Target, 7,8-dihydroneopterin aldolase from Gammaproteobacteria: MDIVYIKALQVETVIGIYDWEREIRQRVVLDLDMGTDIRQAALTEDIESTLNYKSVSDRLVEFVSASEFLLVETMAEEIATLVMQEFSVPWLRLKVGKPDAIATAEDVGVVIERGEPF

Starting design, a 91-residue minibinder: GPLSPEALRIYKRAAYAALHEAPDELMRTGLSEEDIEEIMLELLGAVRAIAEGDLGVRVDLSDPRAQEIADRFLPRVKQLRAEAIREAARQ

Modelled complex:
Amino acid sequence: MDIVYIKALQVETVIGIYDWEREIRQRVVLDLDMGTDIRQAALTEDIESTLNYKSVSDRLVEFVSASEFLLVETMAEEIATLVMQEFSVPWLRLKVGKPDAIATAEDVGVVIERGEPF
Amino acid sequence: GPLSPEALRIYKRAAYAALHEAPDELMRTGLSEEDIEEIMLELLGAVRAIAEGDLGVRVDLSDPRAQEIADRFLPRVKQLRAEAIREAARQ
């Protein structure tokens, strides 16, 4: 199984359970690994047969920026479902981070893995 | 004066990180979660006022321990505003 990846995709969104958090837009940072087979695309040079990280990135920015999730866990599950269904991704690993949440930490968040490696 | 769009983005990221730090300090004073939420809305209001250039903004709180936290928070946020202006100018 090969991986197409997006590293450190930044999106501003409403996220968090506290009243003051509902009043601001905060940065979330996405790292996404998507299972694929790059050999077919490399052989044919056919963009239609390959996973398009640009299209995935644009869709995630649109989806997350319009969302108002309470929990990063819920955001992560919704992103995983969206990517797997809309882009036919059979396996992914996703990190959703809130790098501005803890001043003494570089990042905090969740990592999930969904689907079947192949 | 008003912040440029780039300075405002830099300022907001730093100021919101500072807001995330305040609840831990406030919890250590023994305040309830409900009281802390009210104080956090006051601090957010000050963050917005400082962004707009109101450097004389005050946060007046009834609990003296919470007041000490606010008295350290506001100068820090004013400094973050100044730093954001300088950082934006380097770009």

The site took in the target's stretch from Y18 to R27, where W20 and I24 offered hydrophobic surface among the acidic D19, E21 and E23, together with strand residue E12 and loop residues from K98 to A103. The starting binder met it with two helices. On helix 1, R13 lay against target R27, Y16 against target I24 and L19 against target W20, while H20 touched target W20, E21 and A101 and hydrogen-bonded to Q26. On helix 2, E37 sat near target D19, M40 and L41 rested on target W20, L44 met target E23 and I24, and R48 reached the backbone of target E23.

All structures and outcomes here were computed by a predictive model, and none was measured in an assay. Each mutant was made from the best design up to that point, called the parent, and was judged against it.

With L41N, the binder was predicted to hold the target less firmly. In the parent, this helix 2 leucine lay against target D19 and W20. Asparagine is similar in size but polar, and probably made a poor partner for the tryptophan ring. The mutant could not be placed on the target with confidence, so that explanation rested on the parent's contacts alone. L41 was kept.

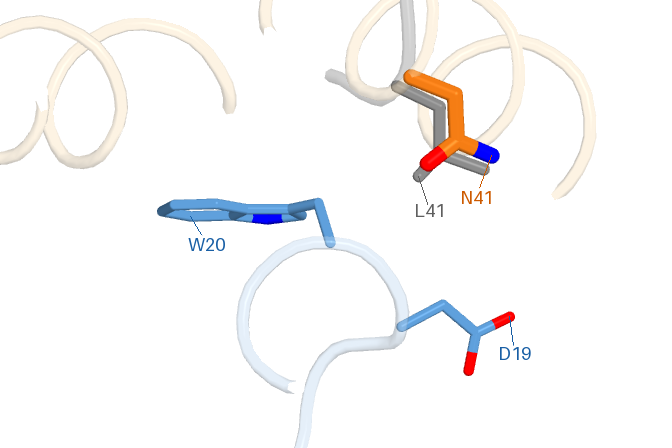
Binder substitution L41N beside target D19 and W20, with the old side chain in gray, the new one in orange and target residues in blue. Each close-up shows one of several predicted models, with close polar atoms joined by dashes; the description keeps to bonds found in a majority of the models.

Between the parent and the E37R mutant, neither was clearly the better predicted binder. The parent's glutamate put a negative charge close to target D19, whereas arginine lay against that aspartate and formed a salt bridge with it. Turning a repulsion into an attraction looked favorable, and the contacts did not explain why it made so little difference, although water can screen much of a surface charge interaction. The substitution was not carried forward.

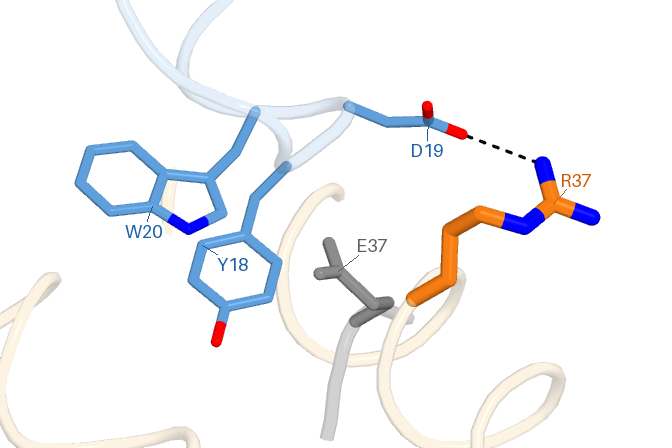
Binder substitution E37R with target Y18, D19 and W20.

Bearing E37S instead, the binder bound with about the same computed strength. Serine removed the negative charge and offered target D19 a hydrogen bond. A small neutral residue and a long positive one had now both matched glutamate, which suggested that little depended on how this position met the aspartate. The parent stayed as it was.

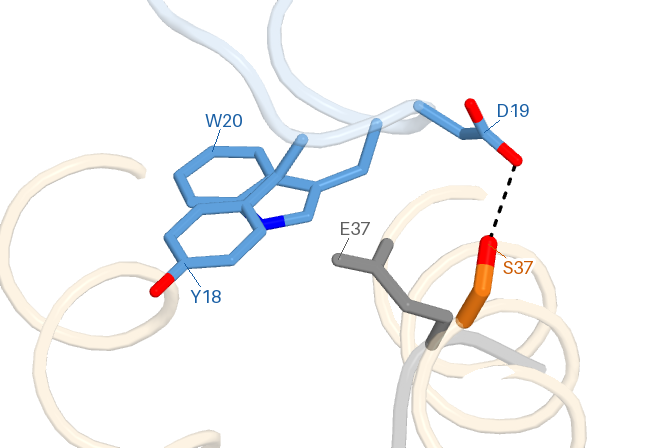
Binder substitution E37S with target Y18, D19 and W20.

With R48A, the binder's modelled hold on the target weakened. The arginine had reached from helix 2 to hydrogen-bond with the backbone of target E23, and alanine has neither the length nor a side-chain donor to do the same. No reliable bound arrangement emerged for the mutant, so the arginine may have helped to fix helix 2 in place. R48 was retained.

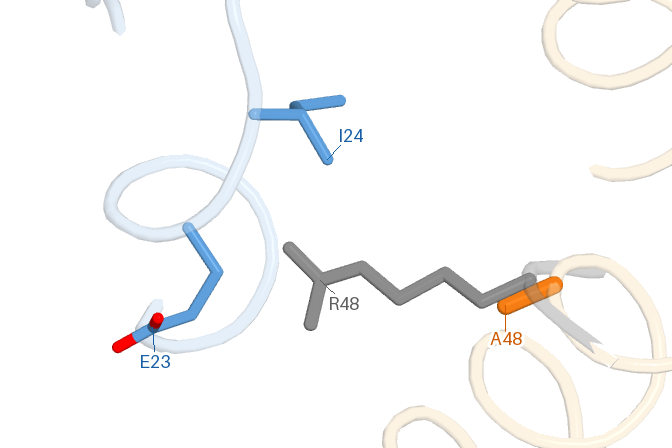
Binder substitution R48A, laid onto the parent's pose, with target E23 and I24.

Of the parent and a mutant carrying both R13P and H20Y, the better predicted binder was the mutant. R13 had pressed a positive charge against target R27, and proline removed that pairing and touched target D100 instead. At position 20, tyrosine kept the histidine's contacts with target W20, E21 and A101 and its hydrogen bond to Q26. It also lay against target Q26 and added hydrogen bonds to target E21 and K98. Elsewhere, binder K12 gained a salt bridge with target E12.

A longer aromatic side chain tipped with a hydroxyl plausibly suited this mix of hydrophobic and polar neighbors, but relief of the charge repulsion could also have contributed. Neither substitution was tested alone, and both passed into the new parent.

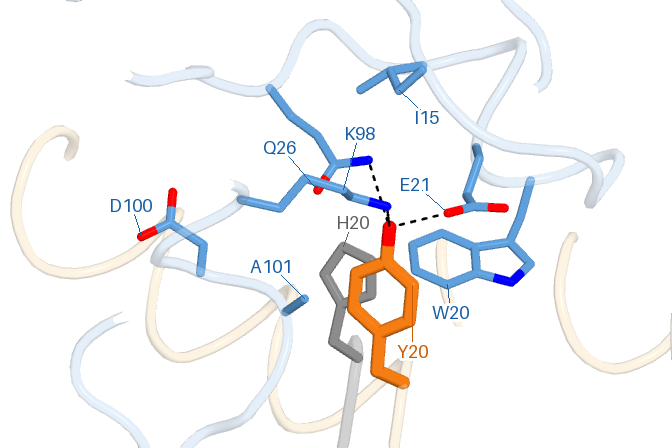
Binder substitution H20Y among target I15, W20, E21, Q26, K98, D100 and A101.

Bearing Y16K and E37Y, the binder was predicted to bind far less strongly. In the parent, Y16 covered target I24, while E37 touched target Y18 and hydrogen-bonded to the backbone of D19, still close to that residue's charge. The mutant had no dependable placement. Lysine would have replaced an aromatic face with a charge beside a hydrophobic residue, and the earlier tolerance at position 37 made this the likelier cause. A bulky ring at 37 had not been tried alone, however, and could not be cleared. Both substitutions were dropped.

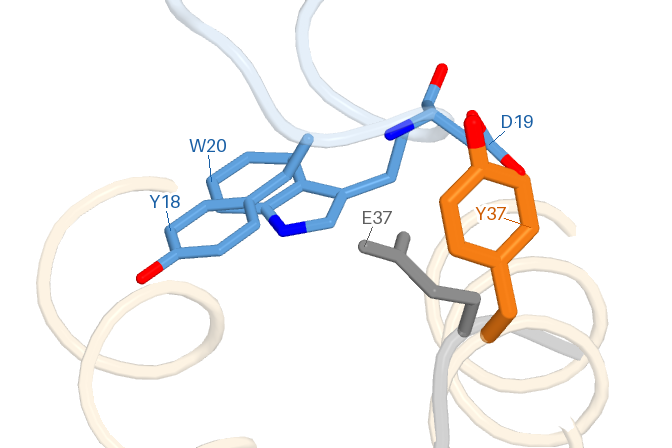
Binder substitution E37Y, laid onto the parent's pose, with target Y18, D19 and W20.

With M27R, the binder was expected to hold the target about as firmly as before. Neither the methionine nor the arginine made a consistent target contact from this part of helix 1, which probably explained why so large a change in chemistry had so little effect. The parent kept M27.

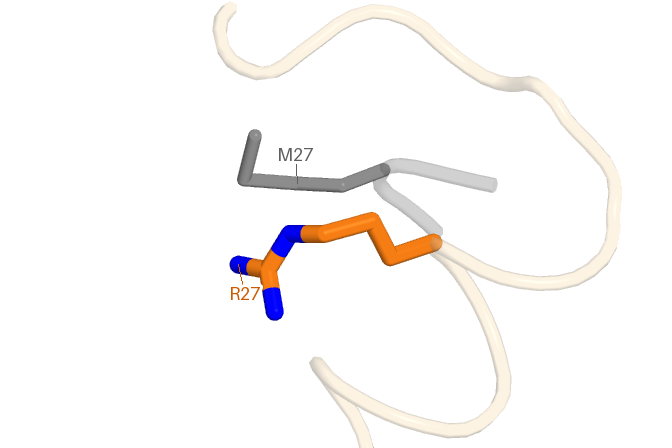
Binder substitution M27R, with no target residue near enough to be drawn.

Between the parent and the mutant combining E21D with M40E, the parent was by far the better predicted binder. Binder E21 had only grazed target A103, whereas M40 had rested on target W20. The mutant's position on the target was too uncertain to read new contacts from. Putting a carboxylate against the tryptophan, in an already acidic stretch of the target, seemed the more costly change. Aspartate also favors helices less than glutamate does, though, and the two effects were not separated. Neither substitution was kept.

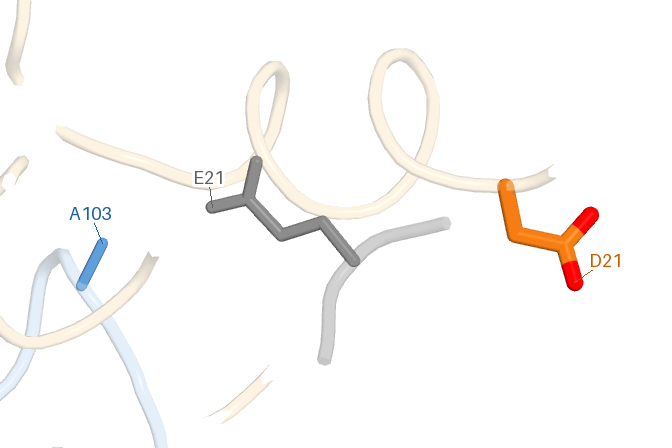
Binder substitution E21D, laid onto the parent's pose, with target A103.

Bearing the P23Q substitution, the binder bound far more strongly in the prediction. The helix 1 proline had made no lasting contact with the target. Glutamine reached target Y18 and W20, lay against both and hydrogen-bonded to W20. Binder Y16 also gained contact with target Q26, while binder A17 lost contact with target A103. The gain probably came from a side chain long enough to meet the two aromatic residues and able to bond through its amide, although removing a proline may also have eased the helix. This mutant became the parent.

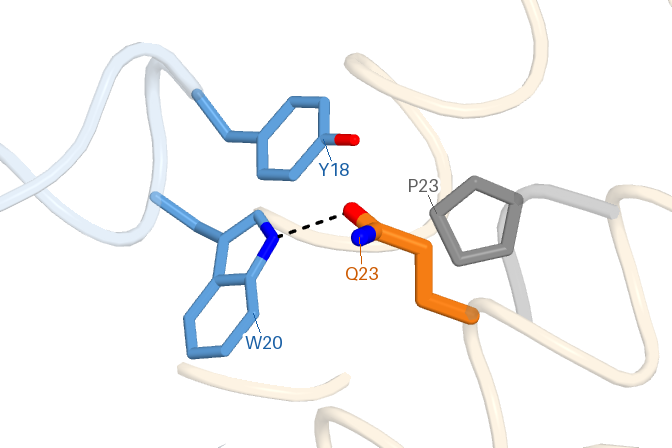
Binder substitution P23Q with target Y18 and W20.

With E21W and Q23Y together, the binder held the target less firmly in the model. Tyrosine at 23 still touched target Y18 and W20 but lacked the glutamine's hydrogen bond. Binder E21 had been resting on target A103 in this parent, and the tryptophan that replaced it found no regular partner. Binder L44 also lost contact with target W20. Added aromatic bulk apparently did not make up for these losses, though the cost could not be assigned to either substitution. The parent was unchanged.

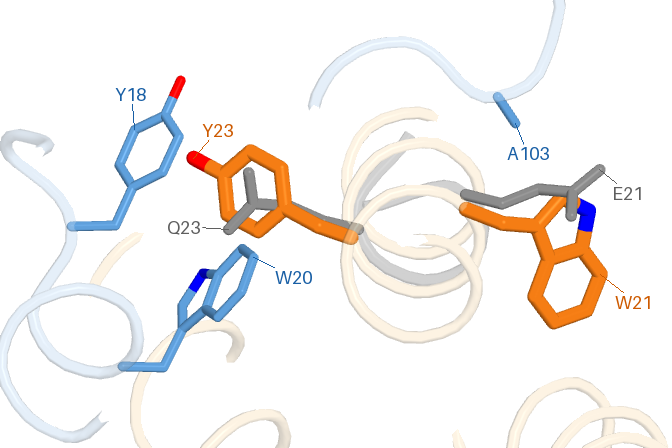
Binder substitutions Q23Y and E21W with target Y18, W20 and A103.

Of the parent and the L19I mutant, the better computed binder was the parent. Isoleucine still lay against target W20, as leucine had, but the contact between binder L44 and that tryptophan was again lost. The two side chains are equal in size and similarly hydrophobic, so shape was the likely issue: isoleucine branches nearer the backbone and may have shifted how the two helices fitted around the ring. L19 stayed.

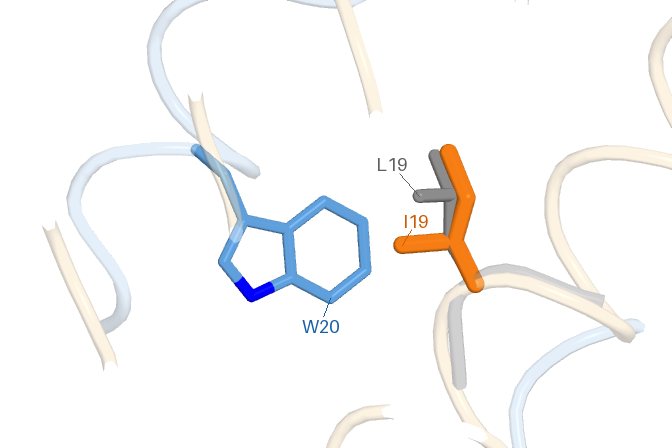
Binder substitution L19I with target W20.

Bearing E37D, the binder showed essentially unchanged predicted binding strength. Aspartate shortened the side chain but left a negative charge near target D19, just as glutamate had. The result agreed with the other single substitutions at this position, and it was not carried forward.

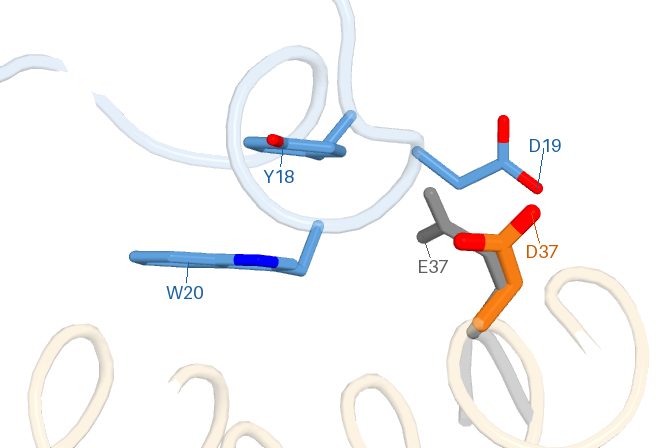
Binder substitution E37D with target Y18, D19 and W20.

With A17R and E37S, the binder was predicted to hold the target more firmly. A17 had only brushed target D100. Arginine extended from helix 1 to lie against target D100 and A103 and formed a salt bridge with D100, although it also came near the positive charge of target R27. Serine again exchanged the repulsion at target D19 for a hydrogen bond. Because E37S alone had made little difference, A17R was the likelier source of the gain, but that comparison came from an earlier parent and A17R was never tested alone. Both substitutions entered the new parent.

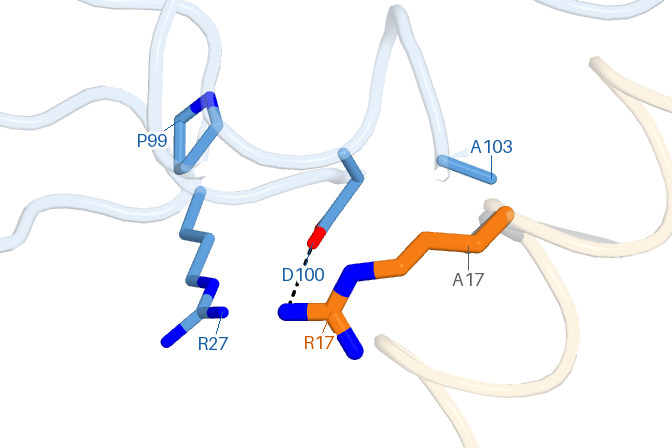
Binder substitution A17R with target R27, P99, D100 and A103.

Between the parent and the mutant carrying L19K and L41I, the prediction favored the parent by a wide margin. Both leucines had lain against target W20, one from each helix, and the mutant gave no trustworthy bound structure. Lysine brought a charge to a hydrophobic contact, while isoleucine altered the shape of the other. Both positions had already proved sensitive to substitution, so either change or both could have been responsible. The leucines were kept.

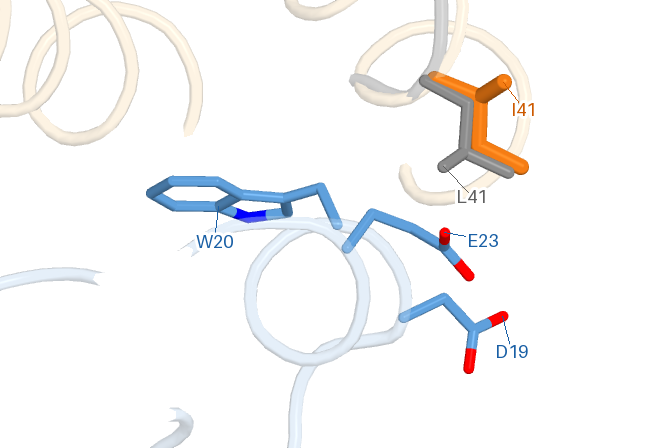
Binder substitution L41I, laid onto the parent's pose, with target D19, W20 and E23.

Bearing K12L, the binder bound with much the same modelled strength. The lysine's salt bridge to target E12 disappeared, leucine made no regular contact in its place, and binder P13 lost its contact with target R27. These interactions seemed to contribute little overall. The parent retained K12.

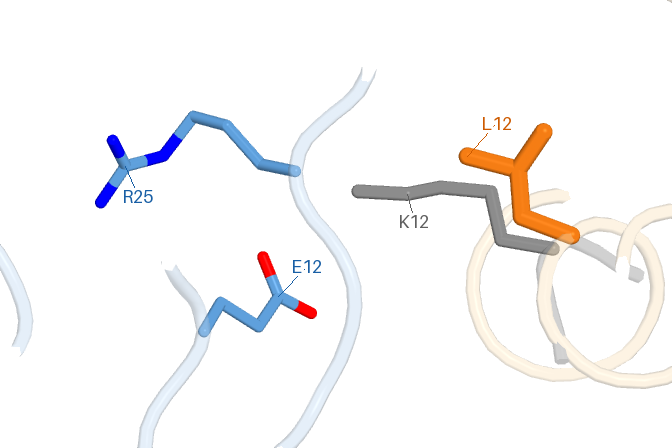
Binder substitution K12L with target E12 and R25.

With K12Q, the binder was again predicted to hold the target about as firmly. Glutamine also gave up the salt bridge to target E12 without finding another partner. That a polar and a hydrophobic replacement behaved alike supported the inference that this bridge was dispensable. The substitution was not adopted.

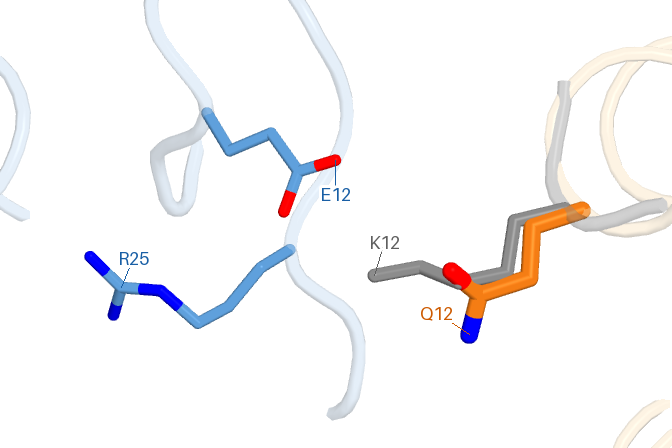
Binder substitution K12Q with target E12 and R25.

The best design overall carried R13P, A17R, H20Y, P23Q and E37S. It was predicted to bind far better than the starting design, and its interface was modelled with confidence.

Final design: GPLSPEALRIYKPAAYRALYEAQDELMRTGLSEEDISEIMLELLGAVRAIAEGDLGVRVDLSDPRAQEIADRFLPRVKQLRAEAIREAARQ

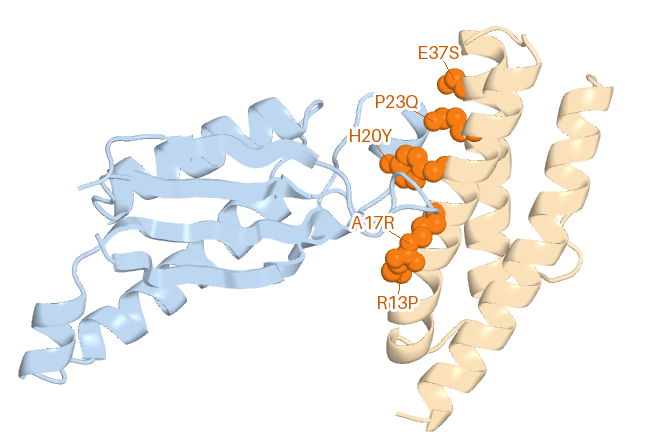
The whole final complex, with the target in pale blue, the binder in pale orange and the side chains that differ from the start as orange spheres.

The predictions favored a binder that surrounded target W20 with well-fitting side chains. Binder L19, M40, L41 and L44 supplied the hydrophobic part, with leucine preferred even to isoleucine at 19. Binder Q23, the clearest gain from a single substitution, added contact with target Y18 and W20 and a hydrogen bond to the tryptophan. Binder Y20 similarly combined contact with that ring and hydrogen bonds to target E21, Q26 and K98. Around this center, the favored design had an aromatic Y16 over target I24, a long hydrogen-bond donor in R48 for the backbone of target E23, a positive R17 beside target D100, and an uncharged P13 beside target R27. The support for binder positions 13, 16, 17, 20 and 40 came only from paired substitutions, and L44 was never varied.

The predictions went against mutants that put polar or charged residues at binder positions 19, 40 or 41, placed lysine at 16, cut back R48, or set bulky aromatics at 21 and 23 together. Single substitutions at 12, 27 and 37 made little difference, although M27 touched target Y18 in the final design and was not retested there. Salt bridges to target E12 and D19 appeared to be worth little in predicted binding, so the fit around target W20 was the first thing to preserve.